Biochemist: The target is an integron cassette protein with an Hfx-Cass5 domain, from Gammaproteobacteria: MEVIESVEILENGQLILVLASGGSPSYEHIYREAAEVKWDTNLKAFTSPPPREWSHSDWFHHIVKVAKNCSINLSLNSETIWVNIPNNVKEQMVAGKNT

The starting binder is a nanobody, numbered sequentially: EVQLVESGGGLVQPGGSLRLSCAASGFTVSDYIMSWVRQAPGKGLEWIGRINSYGVTLYNPSLKSLVTISRDNSKNTLYLQMNSLRAEDTATYYCARISGDGTYSSYRYIGAIDYWGQGTTVTVSS

Structural biologist: All structures and binding effects here are computed predictions, not measurements.

Biochemist: Does Arg50Lys hurt the nanobody's binding?

Structural biologist: Yes, it hurts predicted binding. Both side chains form a salt bridge from CDR2 to target Glu5, so charge alone seems insufficient. Arginine's broader guanidinium group may meet the carboxylate with better geometry.

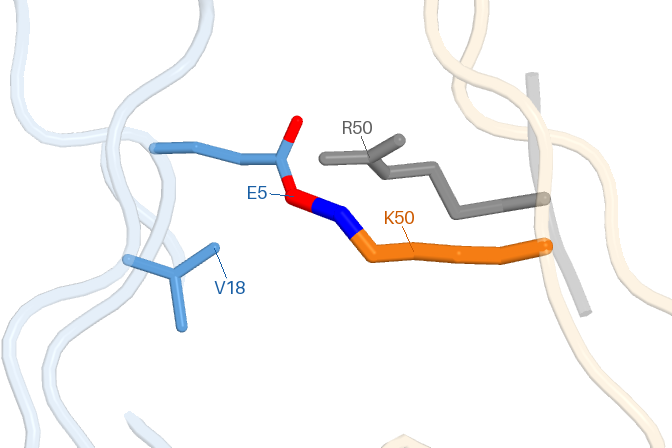
Arg50Lys beside target Glu5 and Val18, with the old side chain gray, the new one orange and target residues blue. These views use one predicted model apiece and draw its polar contacts as dashes; the text counts only contacts that most of the models share.

Biochemist: Would Asp101Thr make binding worse or better?

Structural biologist: Better, in the prediction, and this mutant becomes the reference, the design we build on and compare with. Either CDR3 residue only grazes target Ser78, so contacts don't explain the gain. Removing a negative charge near target Glu79 might help.

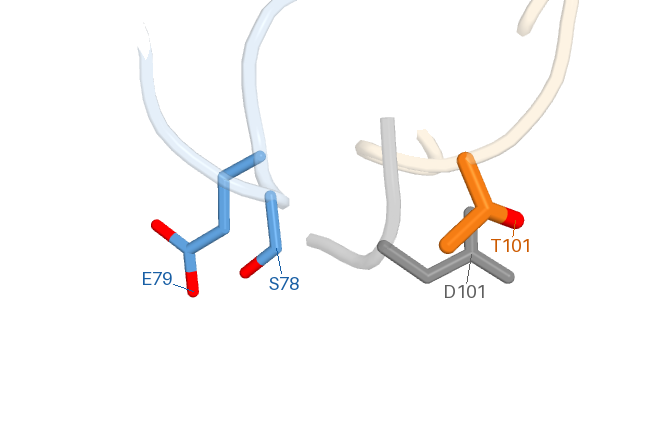
Asp101Thr near target Ser78 and Glu79.

Biochemist: Does Tyr104Val + Arg108Tyr cost us anything?

Structural biologist: Yes, predicted binding weakens. In CDR3, position 104 trades faint contact with target Trp82 and Ile85 for faint contact with Asn84. Binder position 108 gives up its salt bridge to target Glu8 and rests against Leu43. Either mutation could be responsible.

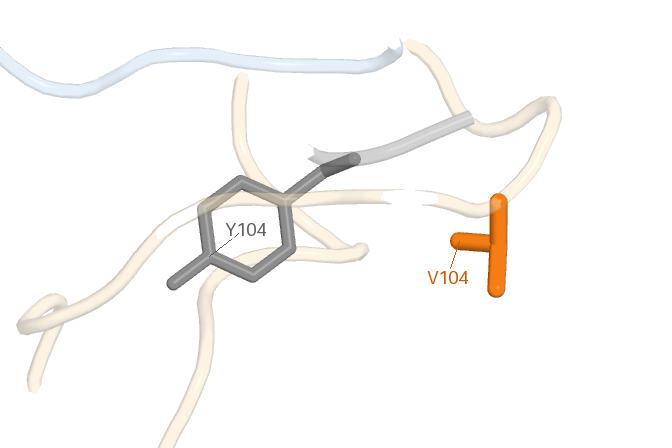
Tyr104Val, with the old binder laid onto the new pose.

Biochemist: How's binding affected by Arg50Lys + Tyr54Gln?

Structural biologist: Very negatively, as modelled. The salt bridge to target Glu5 survives, but CDR2's Gln54 covers only target Ala20, where the ring also covered Ser21. Binder Tyr109 gains contact with target Val83 but loses its hydrogen bond to Glu5. Lysine was already unfavorable alone, and losing the ring may add to that.

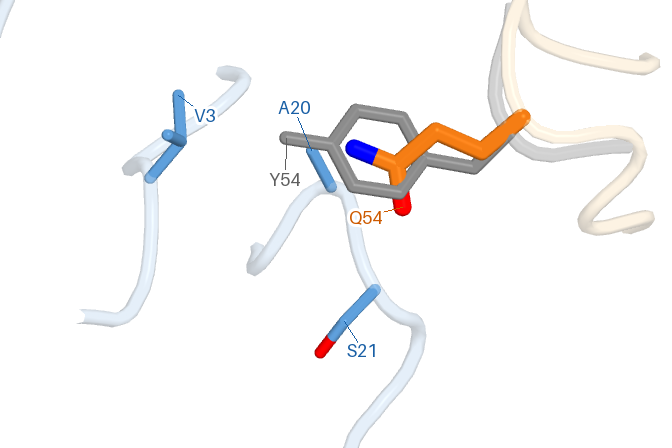
Tyr54Gln beside target Val3, Ala20 and Ser21.

Biochemist: How does Ser106Gly alter the interaction?

Structural biologist: It leaves the predicted interaction essentially unaltered, and the reference keeps serine. This CDR3 residue merely brushes target Asn84, and glycine brushes Val83, so the hydroxyl appears to contribute little.

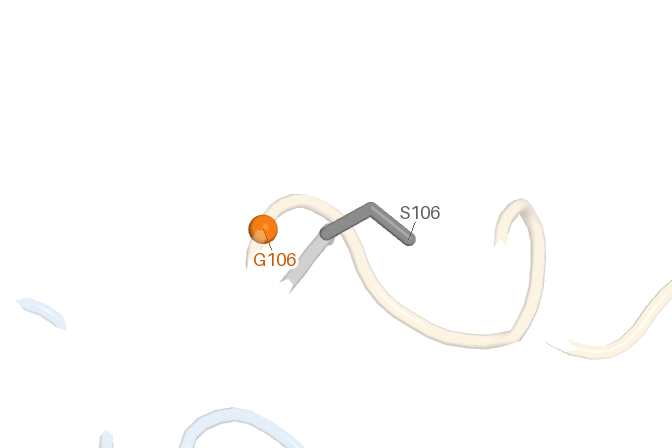
Ser106Gly, with no target residue close enough to draw.

Biochemist: Does Leu58Phe + Arg108Gly hurt binding?

Structural biologist: No, it is predicted to help, and both mutations join the reference. In CDR2, leucine lay against target Leu43 and Lys44, whereas the larger ring reaches Glu5, Val18 and Lys44. Binder Tyr109 gains target Val83, while binder Tyr54 leaves target Ser21. Gly108 forfeits the salt bridge to target Glu8, which therefore looks dispensable, though neither mutation can be credited alone.

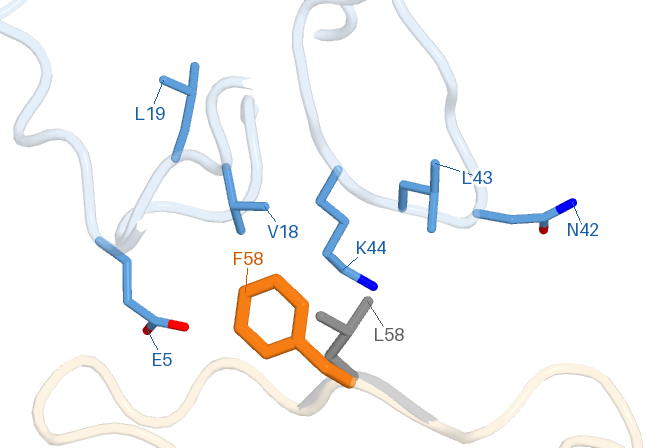
Leu58Phe among target Glu5, Val18, Leu43 and Lys44.

Biochemist: Hypothetically, would Ile98Pro + Ser106Val make this binder worse or better?

Structural biologist: Far worse, by prediction. Proline loses a light touch on target Ile81, while valine nestles against target Ile16 and Leu43 and makes a backbone hydrogen bond to Glu8. The pose shifts, and binder Ile33 and Tyr109 lose their hold on target Glu5. Proline may distort CDR3, or valine may pull it elsewhere.

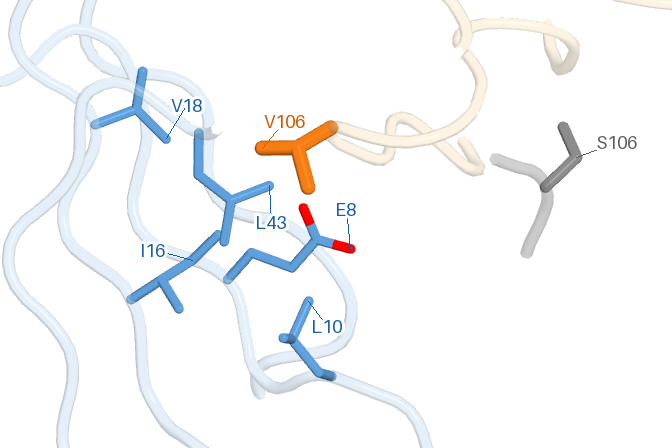
Ser106Val near target Glu8, Ile16 and Leu43, with the old binder laid onto the new pose.

Biochemist: Does Gly100Trp cost us any binding?

Structural biologist: Yes, computed binding drops. Glycine skimmed target Ile81, and tryptophan lies against Glu79. An acidic side chain may be a poor partner for the bulky ring, or CDR3 may need glycine's flexibility.

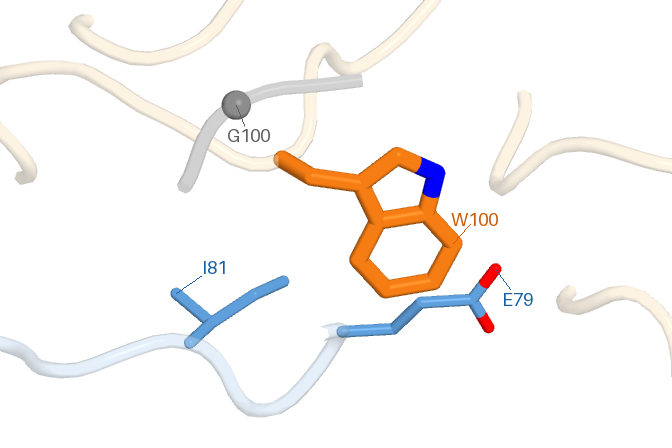
Gly100Trp beside target Glu79 and Ile81.

Biochemist: How's binding affected by Gly102Ala + Tyr104Arg?

Structural biologist: Negatively, in the model. Binder Tyr104 leaned on target Ile81 and paired backbone to backbone with Trp82 and Asn84, but arginine hardly reaches the surface. The pose shifts and binder Ala102 takes over the pairing, while binder Val56 and Thr57 lose target Lys44. Realigning CDR3 may come at CDR2's expense.

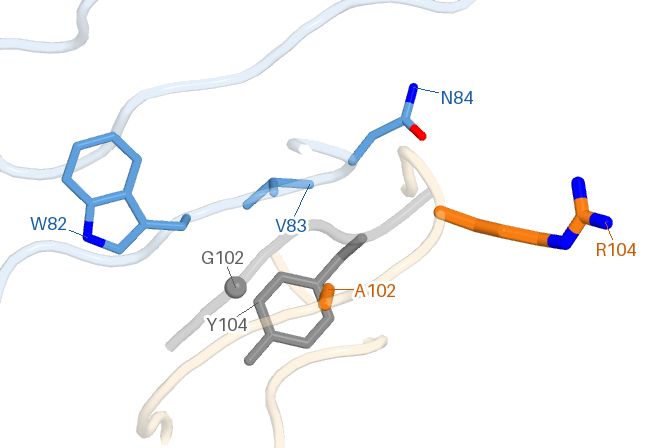
Gly102Ala + Tyr104Arg near target Trp82, Val83 and Asn84, with the old binder laid onto the new pose.

Biochemist: Tell me how Asp31Ser + Phe58Asn alters the interaction.

Structural biologist: The predicted interaction is enhanced, and this becomes the reference. Binder Asn58 replaces ring packing with a hydrogen bond to the backbone of target Leu43, a natural role for an amide. Binder Tyr54 regains target Ser21, binder Val56 adds target Gly22, and binder Thr103 pairs with target Trp82's backbone. CDR1 position 31 makes no lasting contact either way, but losing its charge could still contribute.

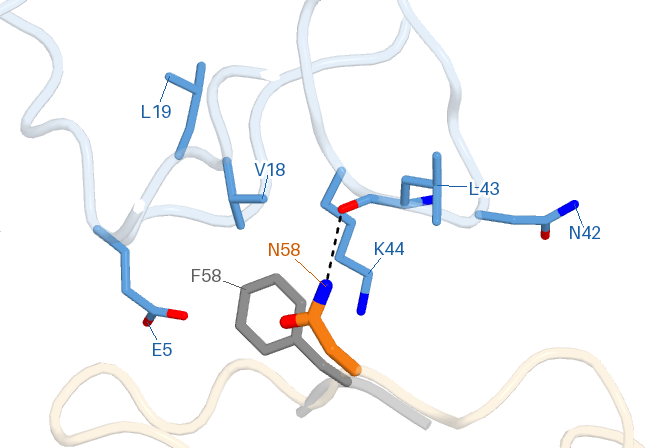
Phe58Asn among target Glu5, Val18, Leu43 and Lys44.

Biochemist: Does Arg50Lys + Tyr54Leu hurt binding?

Structural biologist: Yes, it is expected to. Lysine still pairs with target Glu5, but leucine scarcely reaches target Ala20 and Ser21, where the flat ring rested. Binder Tyr104 also slides from target Trp82, Asn87 and Lys90 toward Ile85 and Pro86. Lysine alone might account for the loss.

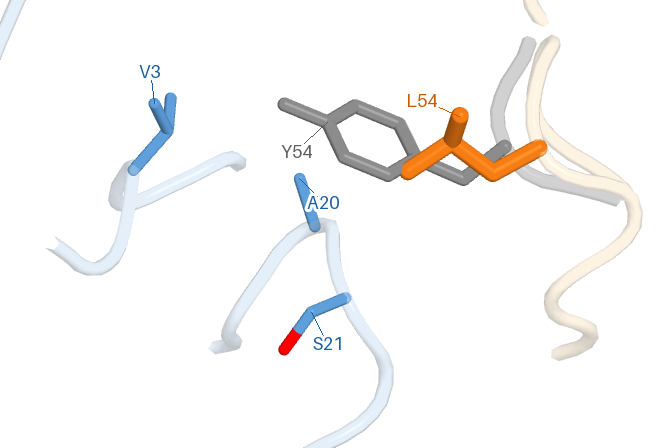
Tyr54Leu beside target Val3, Ala20 and Ser21.

Biochemist: Would Val56Phe + Ser105Asn make binding worse or better?

Structural biologist: Far worse, as computed. Binder Phe56 keeps target Ser21 and Gly22 but loses Lys44. Binder Asn105 keeps its backbone bond to target Asn84, but it and binder Thr103 and Tyr104 all lose contacts with target Trp82. Smaller side chains may fit both sites better, though the effects aren't separated.

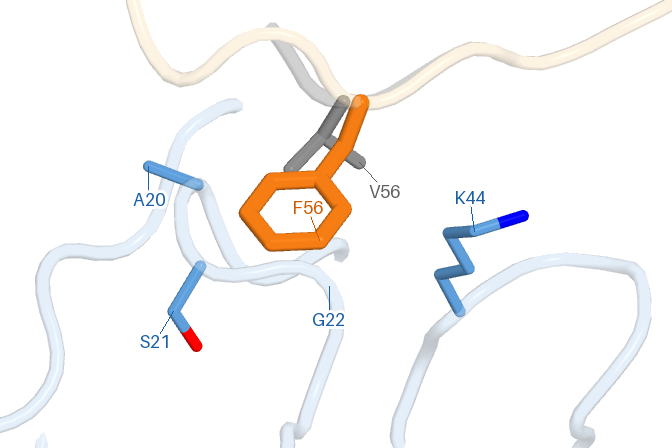
Val56Phe near target Ser21, Gly22 and Lys44.

Biochemist: Does Tyr107Leu + Tyr109Phe cost us anything?

Structural biologist: Yes, a great deal of predicted binding. Binder Tyr109 hydrogen-bonded to target Glu5 and Ser6 and sat against Ile81 and Val83. Without the hydroxyl, the ring makes only glancing contacts. That seems the likelier cause, since binder Tyr107 had only faint contacts to lose, but it could also support CDR3's shape.

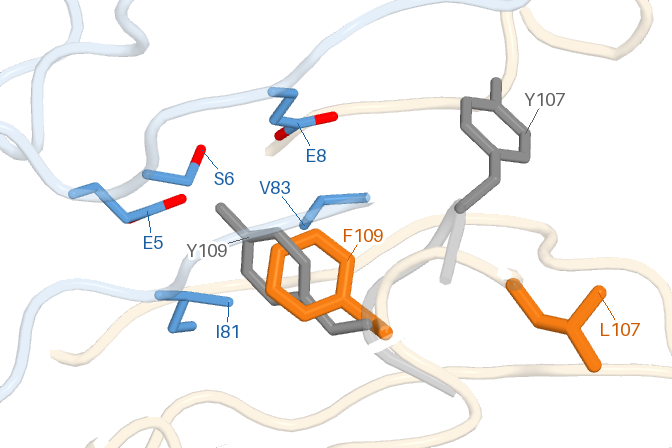
Tyr107Leu + Tyr109Phe near target Glu5, Ser6, Glu8, Ile81 and Val83.

Biochemist: How's binding affected by Tyr104Phe + Ser106Gly?

Structural biologist: Negatively, by prediction. In this reference, binder Tyr104 lies against target Trp82, Asn87 and Lys90, hydrogen-bonding to the latter two. Phenylalanine makes only a backbone bond with target Trp82, and binder Thr103 and Ser105 lose theirs. Ser106Gly was neutral earlier, which points toward the missing tyrosine hydroxyl.

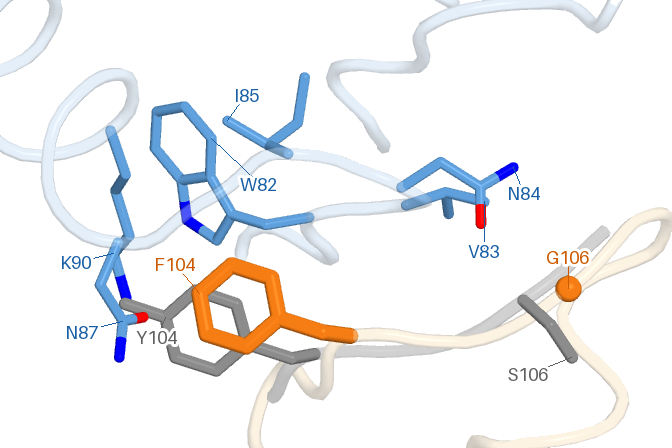
Tyr104Phe + Ser106Gly near target Trp82, Asn84, Asn87 and Lys90.

Biochemist: How does Arg50His + Asn52Leu alter the interaction?

Structural biologist: The predicted interaction is greatly diminished. Binder Arg50 and Asn52 both gripped target Glu5, and the asparagine also bonded to target Ala20's backbone. The mutant can't be placed reliably, so its contacts are unknown. A shorter, mostly neutral histidine and a nonpolar leucine presumably cannot sustain that network.

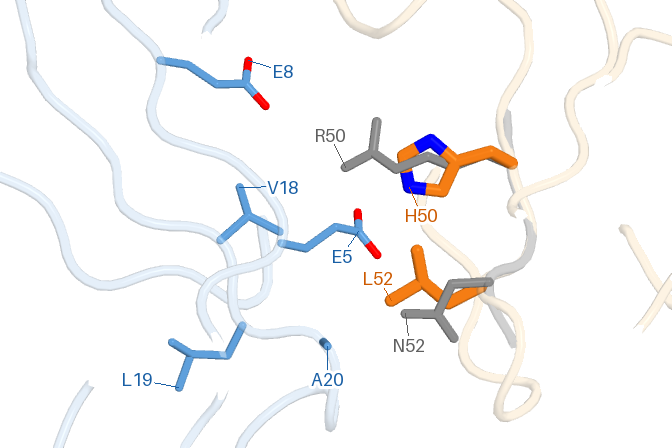
Arg50His + Asn52Leu laid onto the earlier design's pose, near target Glu5 and Ala20.

Biochemist: Does Ile98His + Tyr104Asp hurt binding?

Structural biologist: Yes, severely, in the model. Histidine sits more firmly on target Ile81, but aspartate abandons the patch around target Trp82, Asn87 and Lys90. CDR3 also loses its backbone bonds to target Trp82 and its Tyr109 hydrogen bond to target Glu5. New bonds from binder Arg50 to target Ser6 and Glu8 apparently don't compensate.

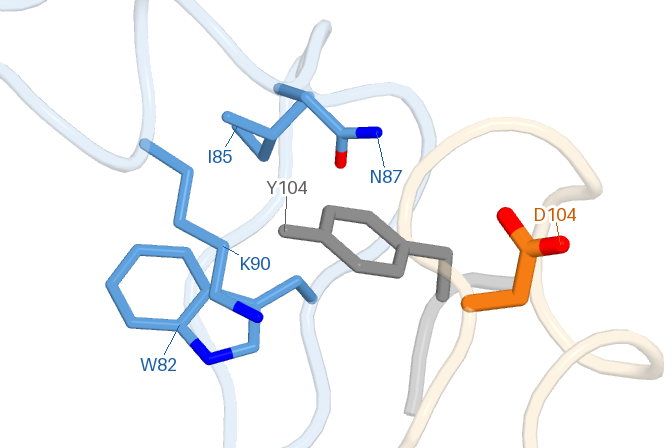
Tyr104Asp near target Trp82, Ile85, Asn87 and Lys90.

Biochemist: Would Arg50Lys + Asn58Phe make this binder worse or better?

Structural biologist: Far worse, as predicted. Phenylalanine returns to target Glu5, Val18 and Lys44, giving up the bond to Leu43's backbone. Lysine keeps the salt bridge, but binder Tyr109 swaps its hydrogen bond from target Glu5 to Glu8, and binder Tyr104 loses its bond to target Asn87. The two mutations may jointly unsettle the network around target Glu5.

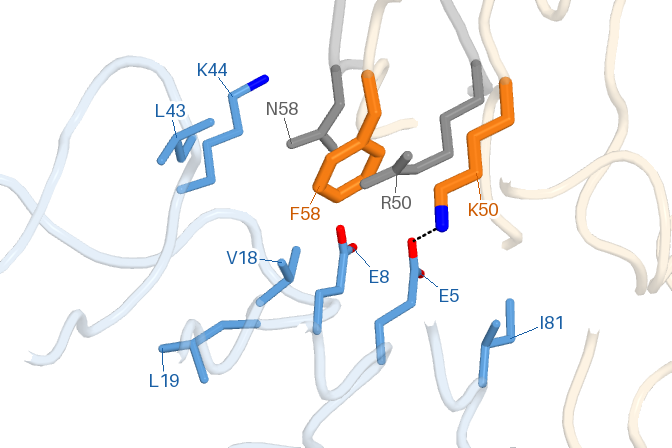
Arg50Lys + Asn58Phe among target Glu5, Glu8, Val18, Leu43 and Lys44.

Biochemist: Which design comes out best overall?

Structural biologist: The one carrying Asp31Ser + Leu58Asn + Asp101Thr + Arg108Gly. Its interface is modelled confidently, and it is predicted to bind far better than the start: EVQLVESGGGLVQPGGSLRLSCAASGFTVSSYIMSWVRQAPGKGLEWIGRINSYGVTNYNPSLKSLVTISRDNSKNTLYLQMNSLRAEDTATYYCARISGTGTYSSYGYIGAIDYWGQGTTVTVSS

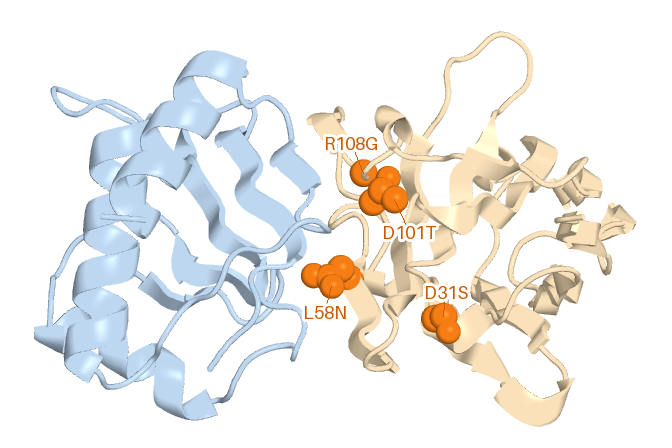
The final complex, with the target pale blue, the binder pale orange and side chains that differ from the start as orange spheres.

Biochemist: What does this target want from a binder?

Structural biologist: The predictions favor a polar network around target Glu5, built from binder Arg50, Asn52 and Tyr109. Beside it, they favor a flat ring at binder position 54, compact valine at 56, and asparagine at 58 reaching the target backbone. In CDR3, Thr103 and Ser105 pair with the target backbone around Trp82, while binder Tyr104 offers its ring and hydroxyl to target Asn87 and Lys90. Threonine is preferred to aspartate at binder position 101, and 108 needs no positive charge.

They disfavor lysine at binder position 50, tryptophan at 100, and combinations that remove Tyr104 or Tyr109 or shift the pose. Many of these preferences rest on paired mutations, so individual contributions remain inferences.